The binder covered a largely helical surface of a YhcG N-terminal domain-containing protein from Pseudomonadota, where aliphatic and aromatic side chains lay beside several arginines and short stretches of loop. The binder was a 63-residue miniprotein with three helices.

Target sequence (possibly one domain of the protein): MTTPLIPQSDFNEITQLIHAARQRAVQAVNTGLIELYWQVGQFISRKIEQAEWGNGVVAQLAEHLARTQPGLRGFTRPNLFRMRQFYEGRIQL

Starting binder: PPTLEEVKRLVEEYAREKAVEYEGDPGKARAVYQLQPLPGQDPDKVVEAYLDFAIEAVRRAQQ

Modelled complex:
Amino acid sequence: MTTPLIPQSDFNEITQLIHAARQRAVQAVNTGLIELYWQVGQFISRKIEQAEWGNGVVAQLAEHLARTQPGLRGFTRPNLFRMRQFYEGRIQL
Amino acid sequence: PPTLEEVKRLVEEYAREKAVEYEGDPGKARAVYQLQPLPGQDPDKVVEAYLDFAIEAVRRAQQ
């Protein structure tokens, strides 16, 4: 006994659903973290440009966050400078 | 500098363009777009890759 269906169109339909779900998952961006990183970068940029923070303050911030915010990752000294660069929106070269 | 809303739009547009390119490396795509490290990935490196991606999204829009 056989099923007289056209499984190719059904398979294509399922395949399309899978592709769309994969595209949505890959295209998803965490907009809350975009805002956080931009705002942290803005703060750092302003403090440095206004000469309120000298050398080593960003490293001290990274150390402070690592100690006081358990489980927080990504706020290393290099990444804090990347957040500044992200806010400033410009690569001079 | 671009406004926050412009930056969000630019990062989202760039992520759409890169979705096909990253499809062969799901760990990289998840690390960059969703900030979710796969087993064995260093979370600090995931944030680094995301920030490099976000910086590039803004930089290319200014050219």

All structures and outcomes came from computation, and none was measured in an assay. In the starting complex, binder helix 1 lay against target I34, E35, W38 and F86, while helix 2 and the following loop reached target V26 and L33. Helix 3 ran from target R73 past Y37, R82 and F86 to G89. Each round was compared with the baseline, the best design up to that point, and substitutions were carried forward only where stated.

Round 1 tested I55Q, which was predicted to impair binding. In binder helix 3, I55 had rested against target R82, Q85 and F86. Glutamine kept the latter two but lost R82, the binder shifted, and its V58 parted from target F86. A polar amide probably suited this partly hydrophobic patch less well than isoleucine.

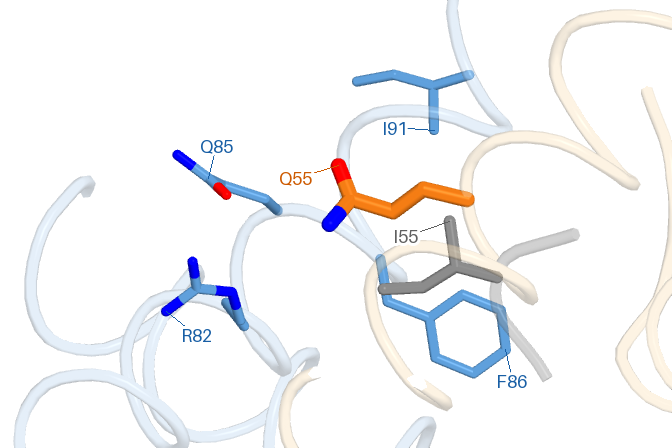
I55Q is shown with the old side chain in gray, the new one in orange, and target R82, Q85, F86 and I91 in blue. In every panel, a dashed line is a polar contact in that particular model; the text counts only contacts that most of the models share.

In round 2, L51D was expected to hurt severely. L51, in the middle of binder helix 3, had nestled among target Y37, N79, R82 and M83, and the variant could not be placed reliably on the target. The likely cost was burying a charge while removing hydrophobic packing, even with an arginine nearby.

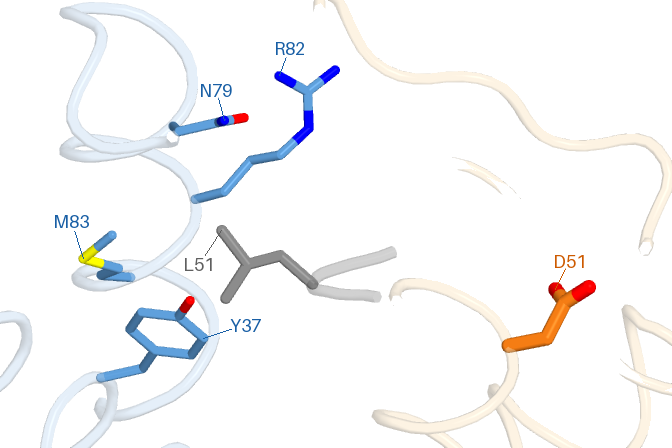
L51D is overlaid on the earlier design's pose, beside target Y37, N79, R82 and M83.

R16K, in round 3, left predicted binding about the same. In binder helix 1, R16 had only grazed target Q27, and lysine found no lasting partner. Exchanging one positive side chain for another at the rim apparently mattered little.

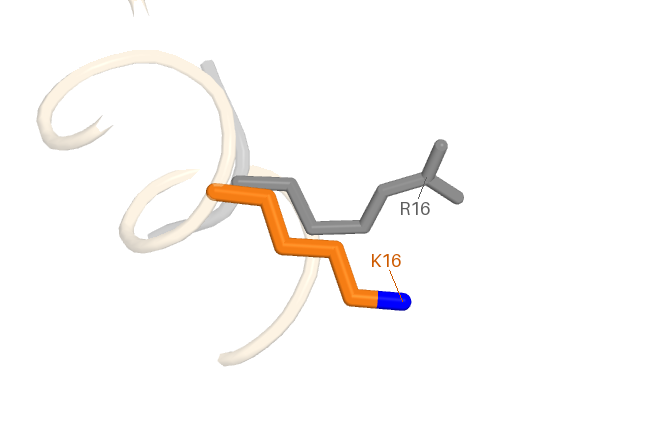
R16K is shown with the old binder overlaid on the new pose and no target residue near enough to draw.

Round 4 combined E12Y+I55F and was predicted to impair binding greatly. In helix 1, tyrosine replaced a faint contact with target T31 by packing against N30. Binder F55 left target R82, Q85 and F86 for G89 and R90, and binder V11 and V58 also lost target F86. The ring may have been too bulky for the isoleucine site, although the two substitutions were not separated.

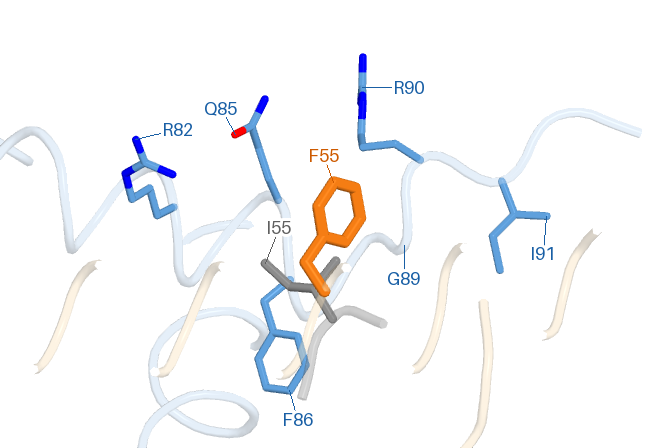
I55F is shown with target R82, Q85, F86, G89, R90 and I91.

The pair in round 5, A19G+E48D, was expected to hurt considerably. Glycine gave up a marginal contact between helix 1 and target Q23. In helix 3, aspartate retained the salt bridge to target R82 but not the packing that the longer glutamate had supplied. Both new residues favor helices less than those they replaced, so either could have contributed.

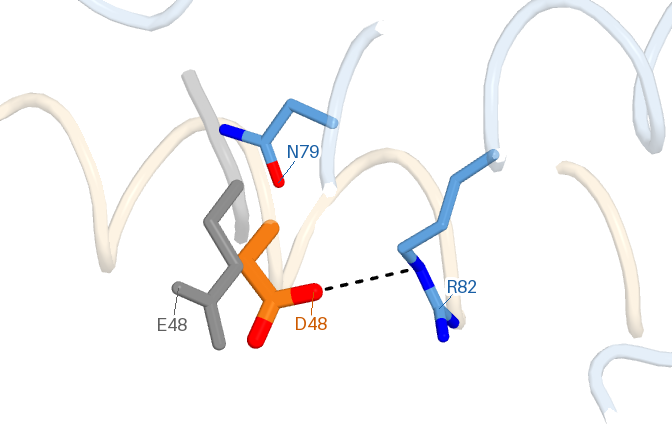
E48D appears beside target N79 and R82.

For L35E+L51Y in round 6, the prediction was strongly impaired binding. Binder L35, in the loop after helix 2, had touched target L33, while binder L51 had filled the site between target Y37, N79, R82 and M83. No dependable arrangement of the complex emerged. A new charge beside a leucine and a large ring in a confined site were both plausible causes.

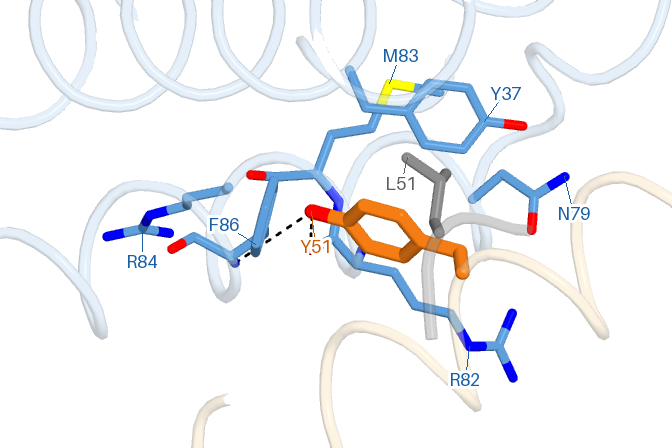
L51Y is shown among target Y37, N79, R82, M83, R84 and F86.

Round 7 changed the same positions with L35K+L51V, which was expected to hurt. Lysine still lay against target L33, and valine kept target Y37, R82 and M83 but fell short of N79. Binder Y50 gained contacts, while binder V11 lost target F86 and binder I55 lost target R82. Valine may have underfilled the leucine site, though lysine could have shared the cost.

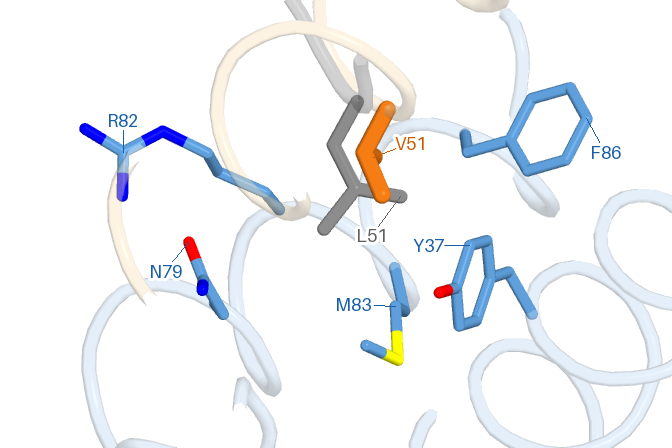
L51V is shown with target Y37, N79, R82, M83 and F86.

In round 8, E12R+L51I was predicted to impair binding. Binder position 12 remained at the fringe of target T31. Isoleucine, like valine, held target Y37, R82 and M83 and lost N79, and binder V11 again left target F86. Since isoleucine matches leucine in size, this suggested that branching mattered at position 51, without excluding an effect of the charge reversal.

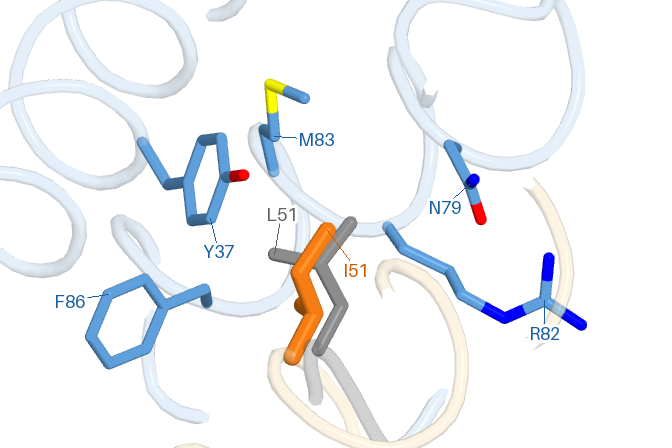
L51I appears with target Y37, N79, R82, M83 and F86.

Round 9 introduced Y33M+Y50F, which was predicted to improve binding. In helix 2, M33 preserved the contact with target V26 and added a hydrogen bond between its backbone and that of target N30. In helix 3, F50 kept target I34 and Y37 and also reached V29, while binder L35 gained target Y37. Removing the hydroxyl at position 50 may have let the ring settle among nonpolar neighbors, but the gain belonged to the pair. Both substitutions entered the baseline.

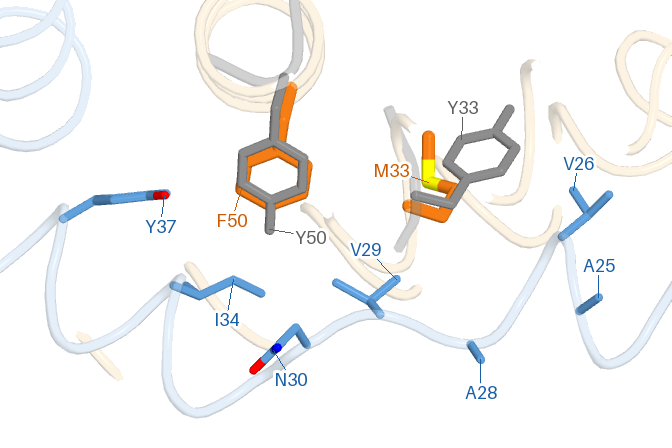
Y33M+Y50F is shown with target A25, V26, A28, V29, N30, I34 and Y37.

D44A+A54E, in round 10, was expected to hurt badly. Near the start of helix 3, D44 had formed a salt bridge with target R73, hydrogen bonds with G74 and N79, and a packing contact with T76. Binder A54 had faced target F86. The variant had no reliable placement, perhaps because it both removed a polar anchor and pressed a charge against an aromatic ring.

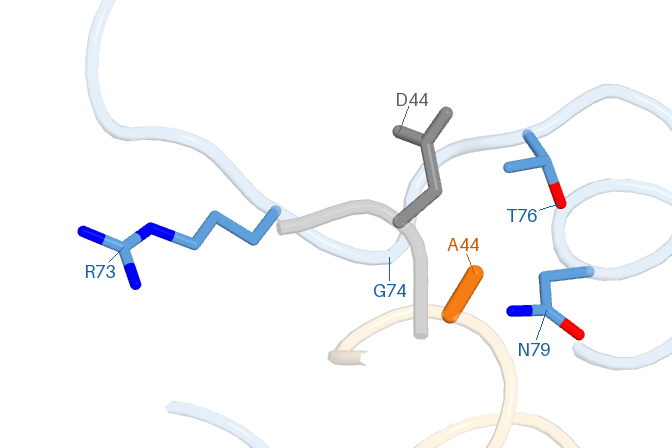
D44A is shown beside target R73, G74, T76 and N79.

Round 11 tested V7L+D44N, and binding was predicted to be greatly impaired. In helix 1, V7 had fitted against target W38 and F86, whereas leucine only brushed W38 and R90. Asparagine preserved the contacts with target G74, T76 and N79 but lost the salt bridge to R73, as did binder D42. The negative charge therefore seemed useful, although poorer packing at position 7 could also have explained the result.

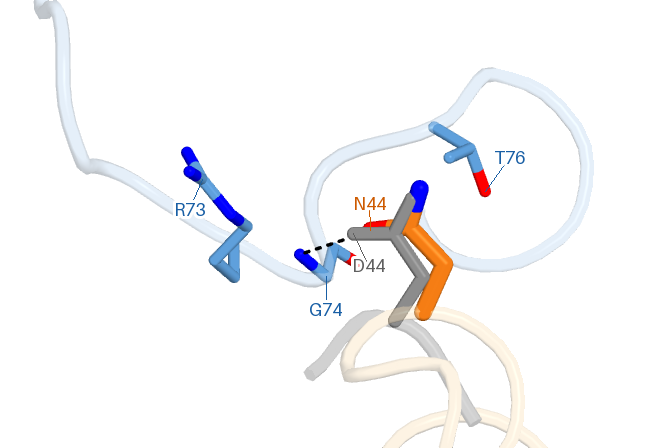
D44N appears with target R73, G74 and T76.

In round 12, L51Y alone was expected to hurt severely. The leucine's contacts with target Y37, N79, R82 and M83 again gave way to an uncertain placement. Tyrosine was thus damaging without the L35E that accompanied it in round 6, presumably because the site could not accommodate its ring.

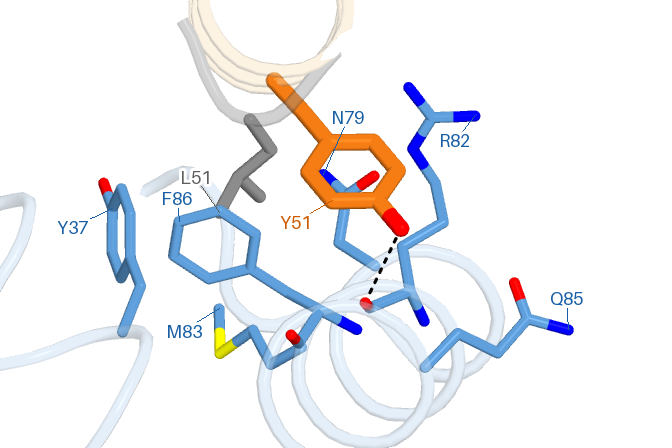
L51Y is shown among target Y37, N79, R82, M83, Q85 and F86.

Round 13, R59F, made no appreciable difference to predicted binding. Near the end of helix 3, either side chain lay against target I91. Binder Q62 lost its hydrogen bond to the backbone of target G89 without evident cost, suggesting a tolerant edge of the interface.

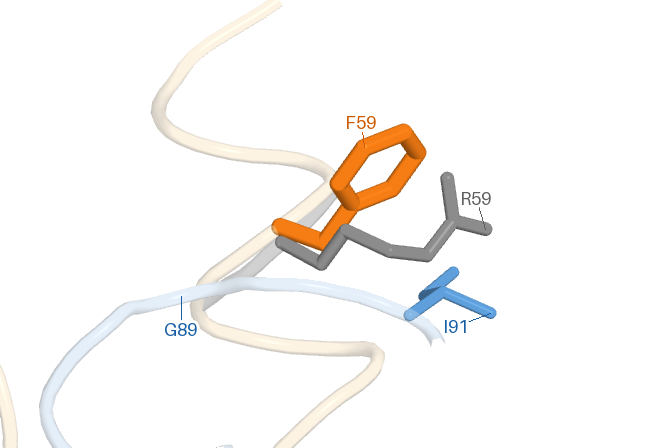
R59F is shown near target G89 and I91, with the old binder overlaid on the new pose.

E48D+F50Y was predicted to impair binding sharply in round 14. This time aspartate kept both the packing and the salt bridge with target R82. The restored tyrosine formed a hydrogen bond to the backbone of target N30 but lost V29, and binder V11 lost target F86. The new polar bond may have been a poor exchange for nonpolar packing, though E48D had also appeared in an earlier unfavorable pair.

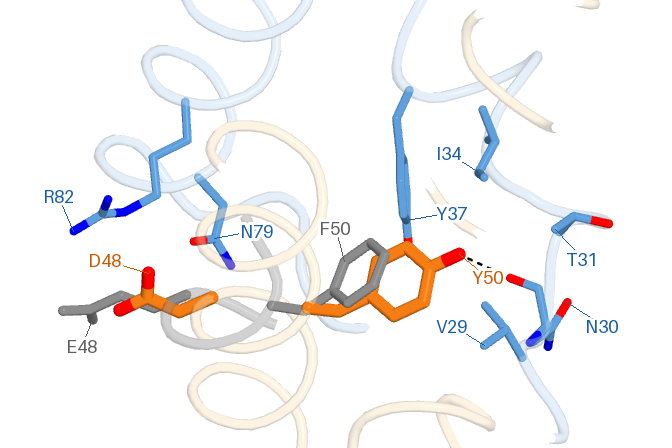
E48D+F50Y is shown with target V29, N30, T31, I34, Y37, N79 and R82.

Round 15 tested L35G, which was expected to help. The loop leucine had lain against target L33 and Y37, whereas glycine only skimmed L33. However, the backbone of neighboring binder Q34 gained a hydrogen bond to target N30, and binder K8 and A19 gained packing against target E35 and Q23, respectively. A smaller, more flexible residue may have allowed the surrounding structure to seat more closely. L35G joined the baseline.

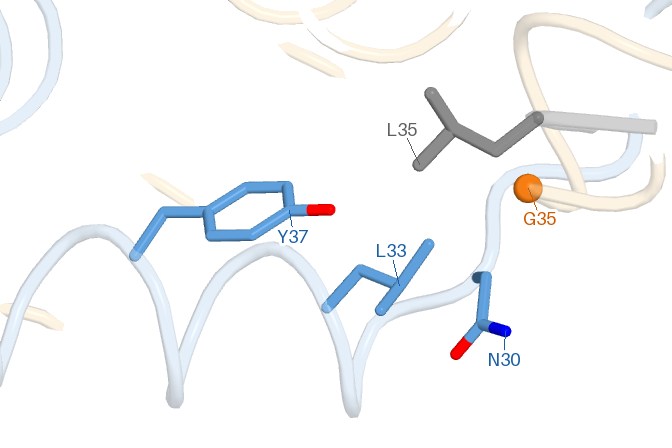
L35G appears beside target N30, L33 and Y37.

In round 16, K8R+V47D was predicted to impair binding heavily. Arginine lost the salt bridge and packing that K8, in helix 1, had made with target E35. In helix 3, aspartate gained a salt bridge to target R73 and a hydrogen bond to the G74 backbone, but gave up the valine's contact with target Y37. Other helix 1 contacts were rearranged as well. The new polar bonds apparently did not repay the combined losses.

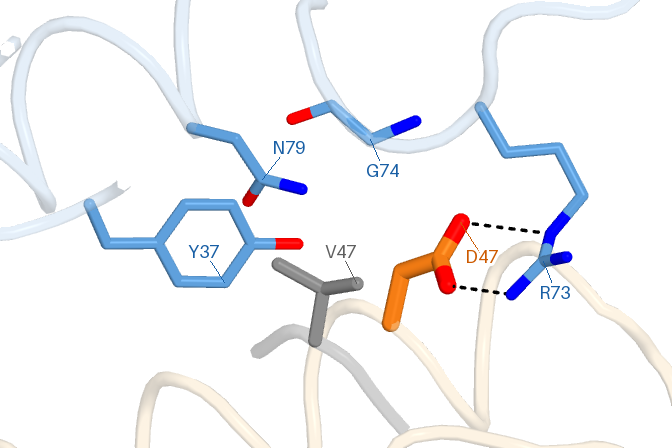
V47D is shown with target Y37, R73, G74 and N79.

A54W, in round 17, was expected to hurt greatly. Tryptophan kept the alanine's contact with target F86 and added I34, yet binder K8, R16 and A19 lost packing against target E35, Q27 and V26, respectively. The large ring on helix 3 probably acted as a wedge that unseated helix 1.

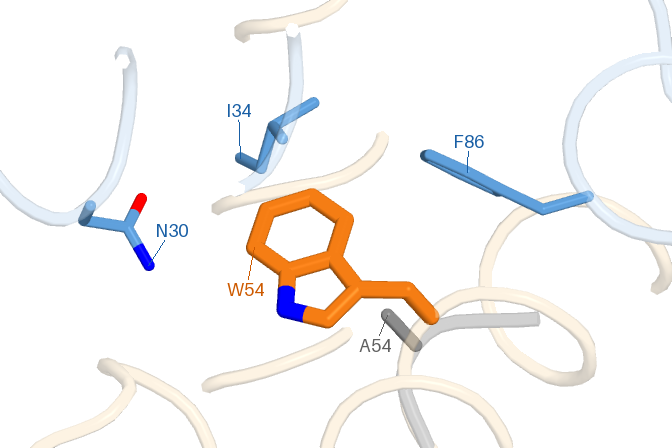
A54W is shown with target N30, I34 and F86, with the old binder overlaid on the new pose.

Round 18 paired E12N+A54V and was predicted to impair binding. Binder position 12 stayed peripheral, brushing target Q27 and V29 instead of V29 and T31. Valine still met target F86, and binder K8 and V11 gained contacts with target T31 and V29, respectively. The contacts did not explain the decline.

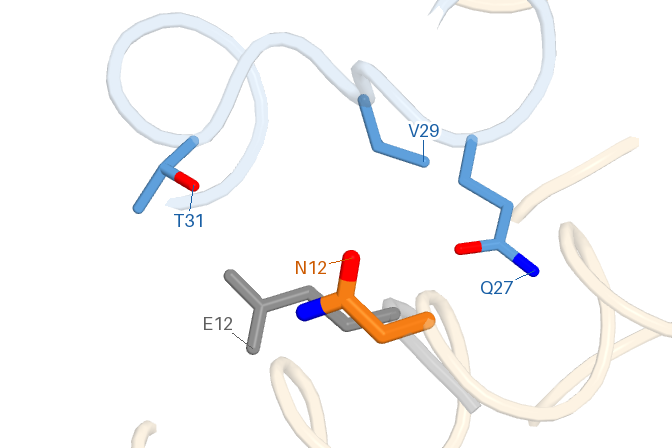
E12N appears near target Q27, V29 and T31.

In round 19, F50Y+Q62L was expected to hurt substantially. Tyrosine again bonded to the backbone of target N30 and lost V29, despite added packing against N30 and L33. At the end of helix 3, leucine gave up the hydrogen bond to target G89, and in helix 1, A19 lost target Q23 and V26. Because the G89 bond had seemed dispensable in round 13, tyrosine was the likelier cause, although it was never tested alone.

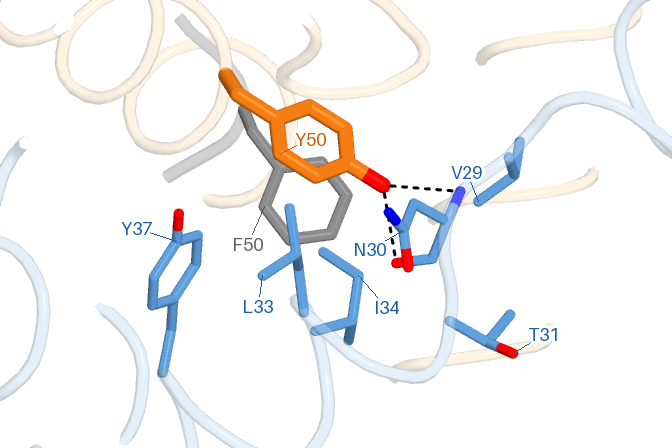
F50Y is shown with target V29, N30, T31, L33, I34 and Y37.

The best design overall carried Y33M+L35G+Y50F. It was predicted to bind far better than the starting binder, and its interface was modelled with confidence.

Final binder: PPTLEEVKRLVEEYAREKAVEYEGDPGKARAVMQGQPLPGQDPDKVVEAFLDFAIEAVRRAQQ

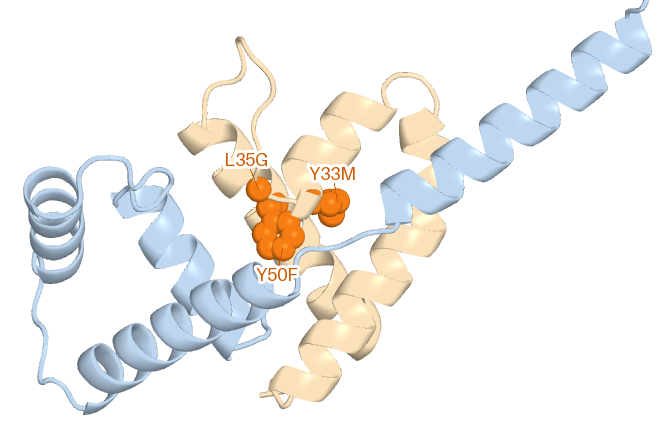
The whole final complex is shown with the target in pale blue, the binder in pale orange and the side chains that differ from the start as orange spheres.

Taken together, the predictions favored a closely fitted hydrophobic face on binder helix 3. Its center was leucine at position 51, against target Y37, N79, R82 and M83, where aspartate and tyrosine were each very costly and pairs containing valine or isoleucine also fell short. Around it, the preferred designs had valine at 47 against target Y37, phenylalanine at 50 against target V29, I34 and Y37, and a small alanine at 54 and isoleucine at 55 against target F86. Binder V7 and V11 extended this nonpolar face from helix 1.

At the margins, the predictions favored retaining complementary charges: binder D42 and D44 for target R73, binder E48 and D52 for target R82, and binder K8 for target E35, although none was varied alone. They also favored methionine at binder position 33, introduced together with F50, and glycine at 35, with the nearby backbone hydrogen-bonded to target N30. Binder positions 16 and 59 tolerated the substitutions tried. The changes to avoid, by these predictions, were polar or charged groups on the hydrophobic face and large rings at binder positions 51, 54 and possibly 55, even when they created new contacts.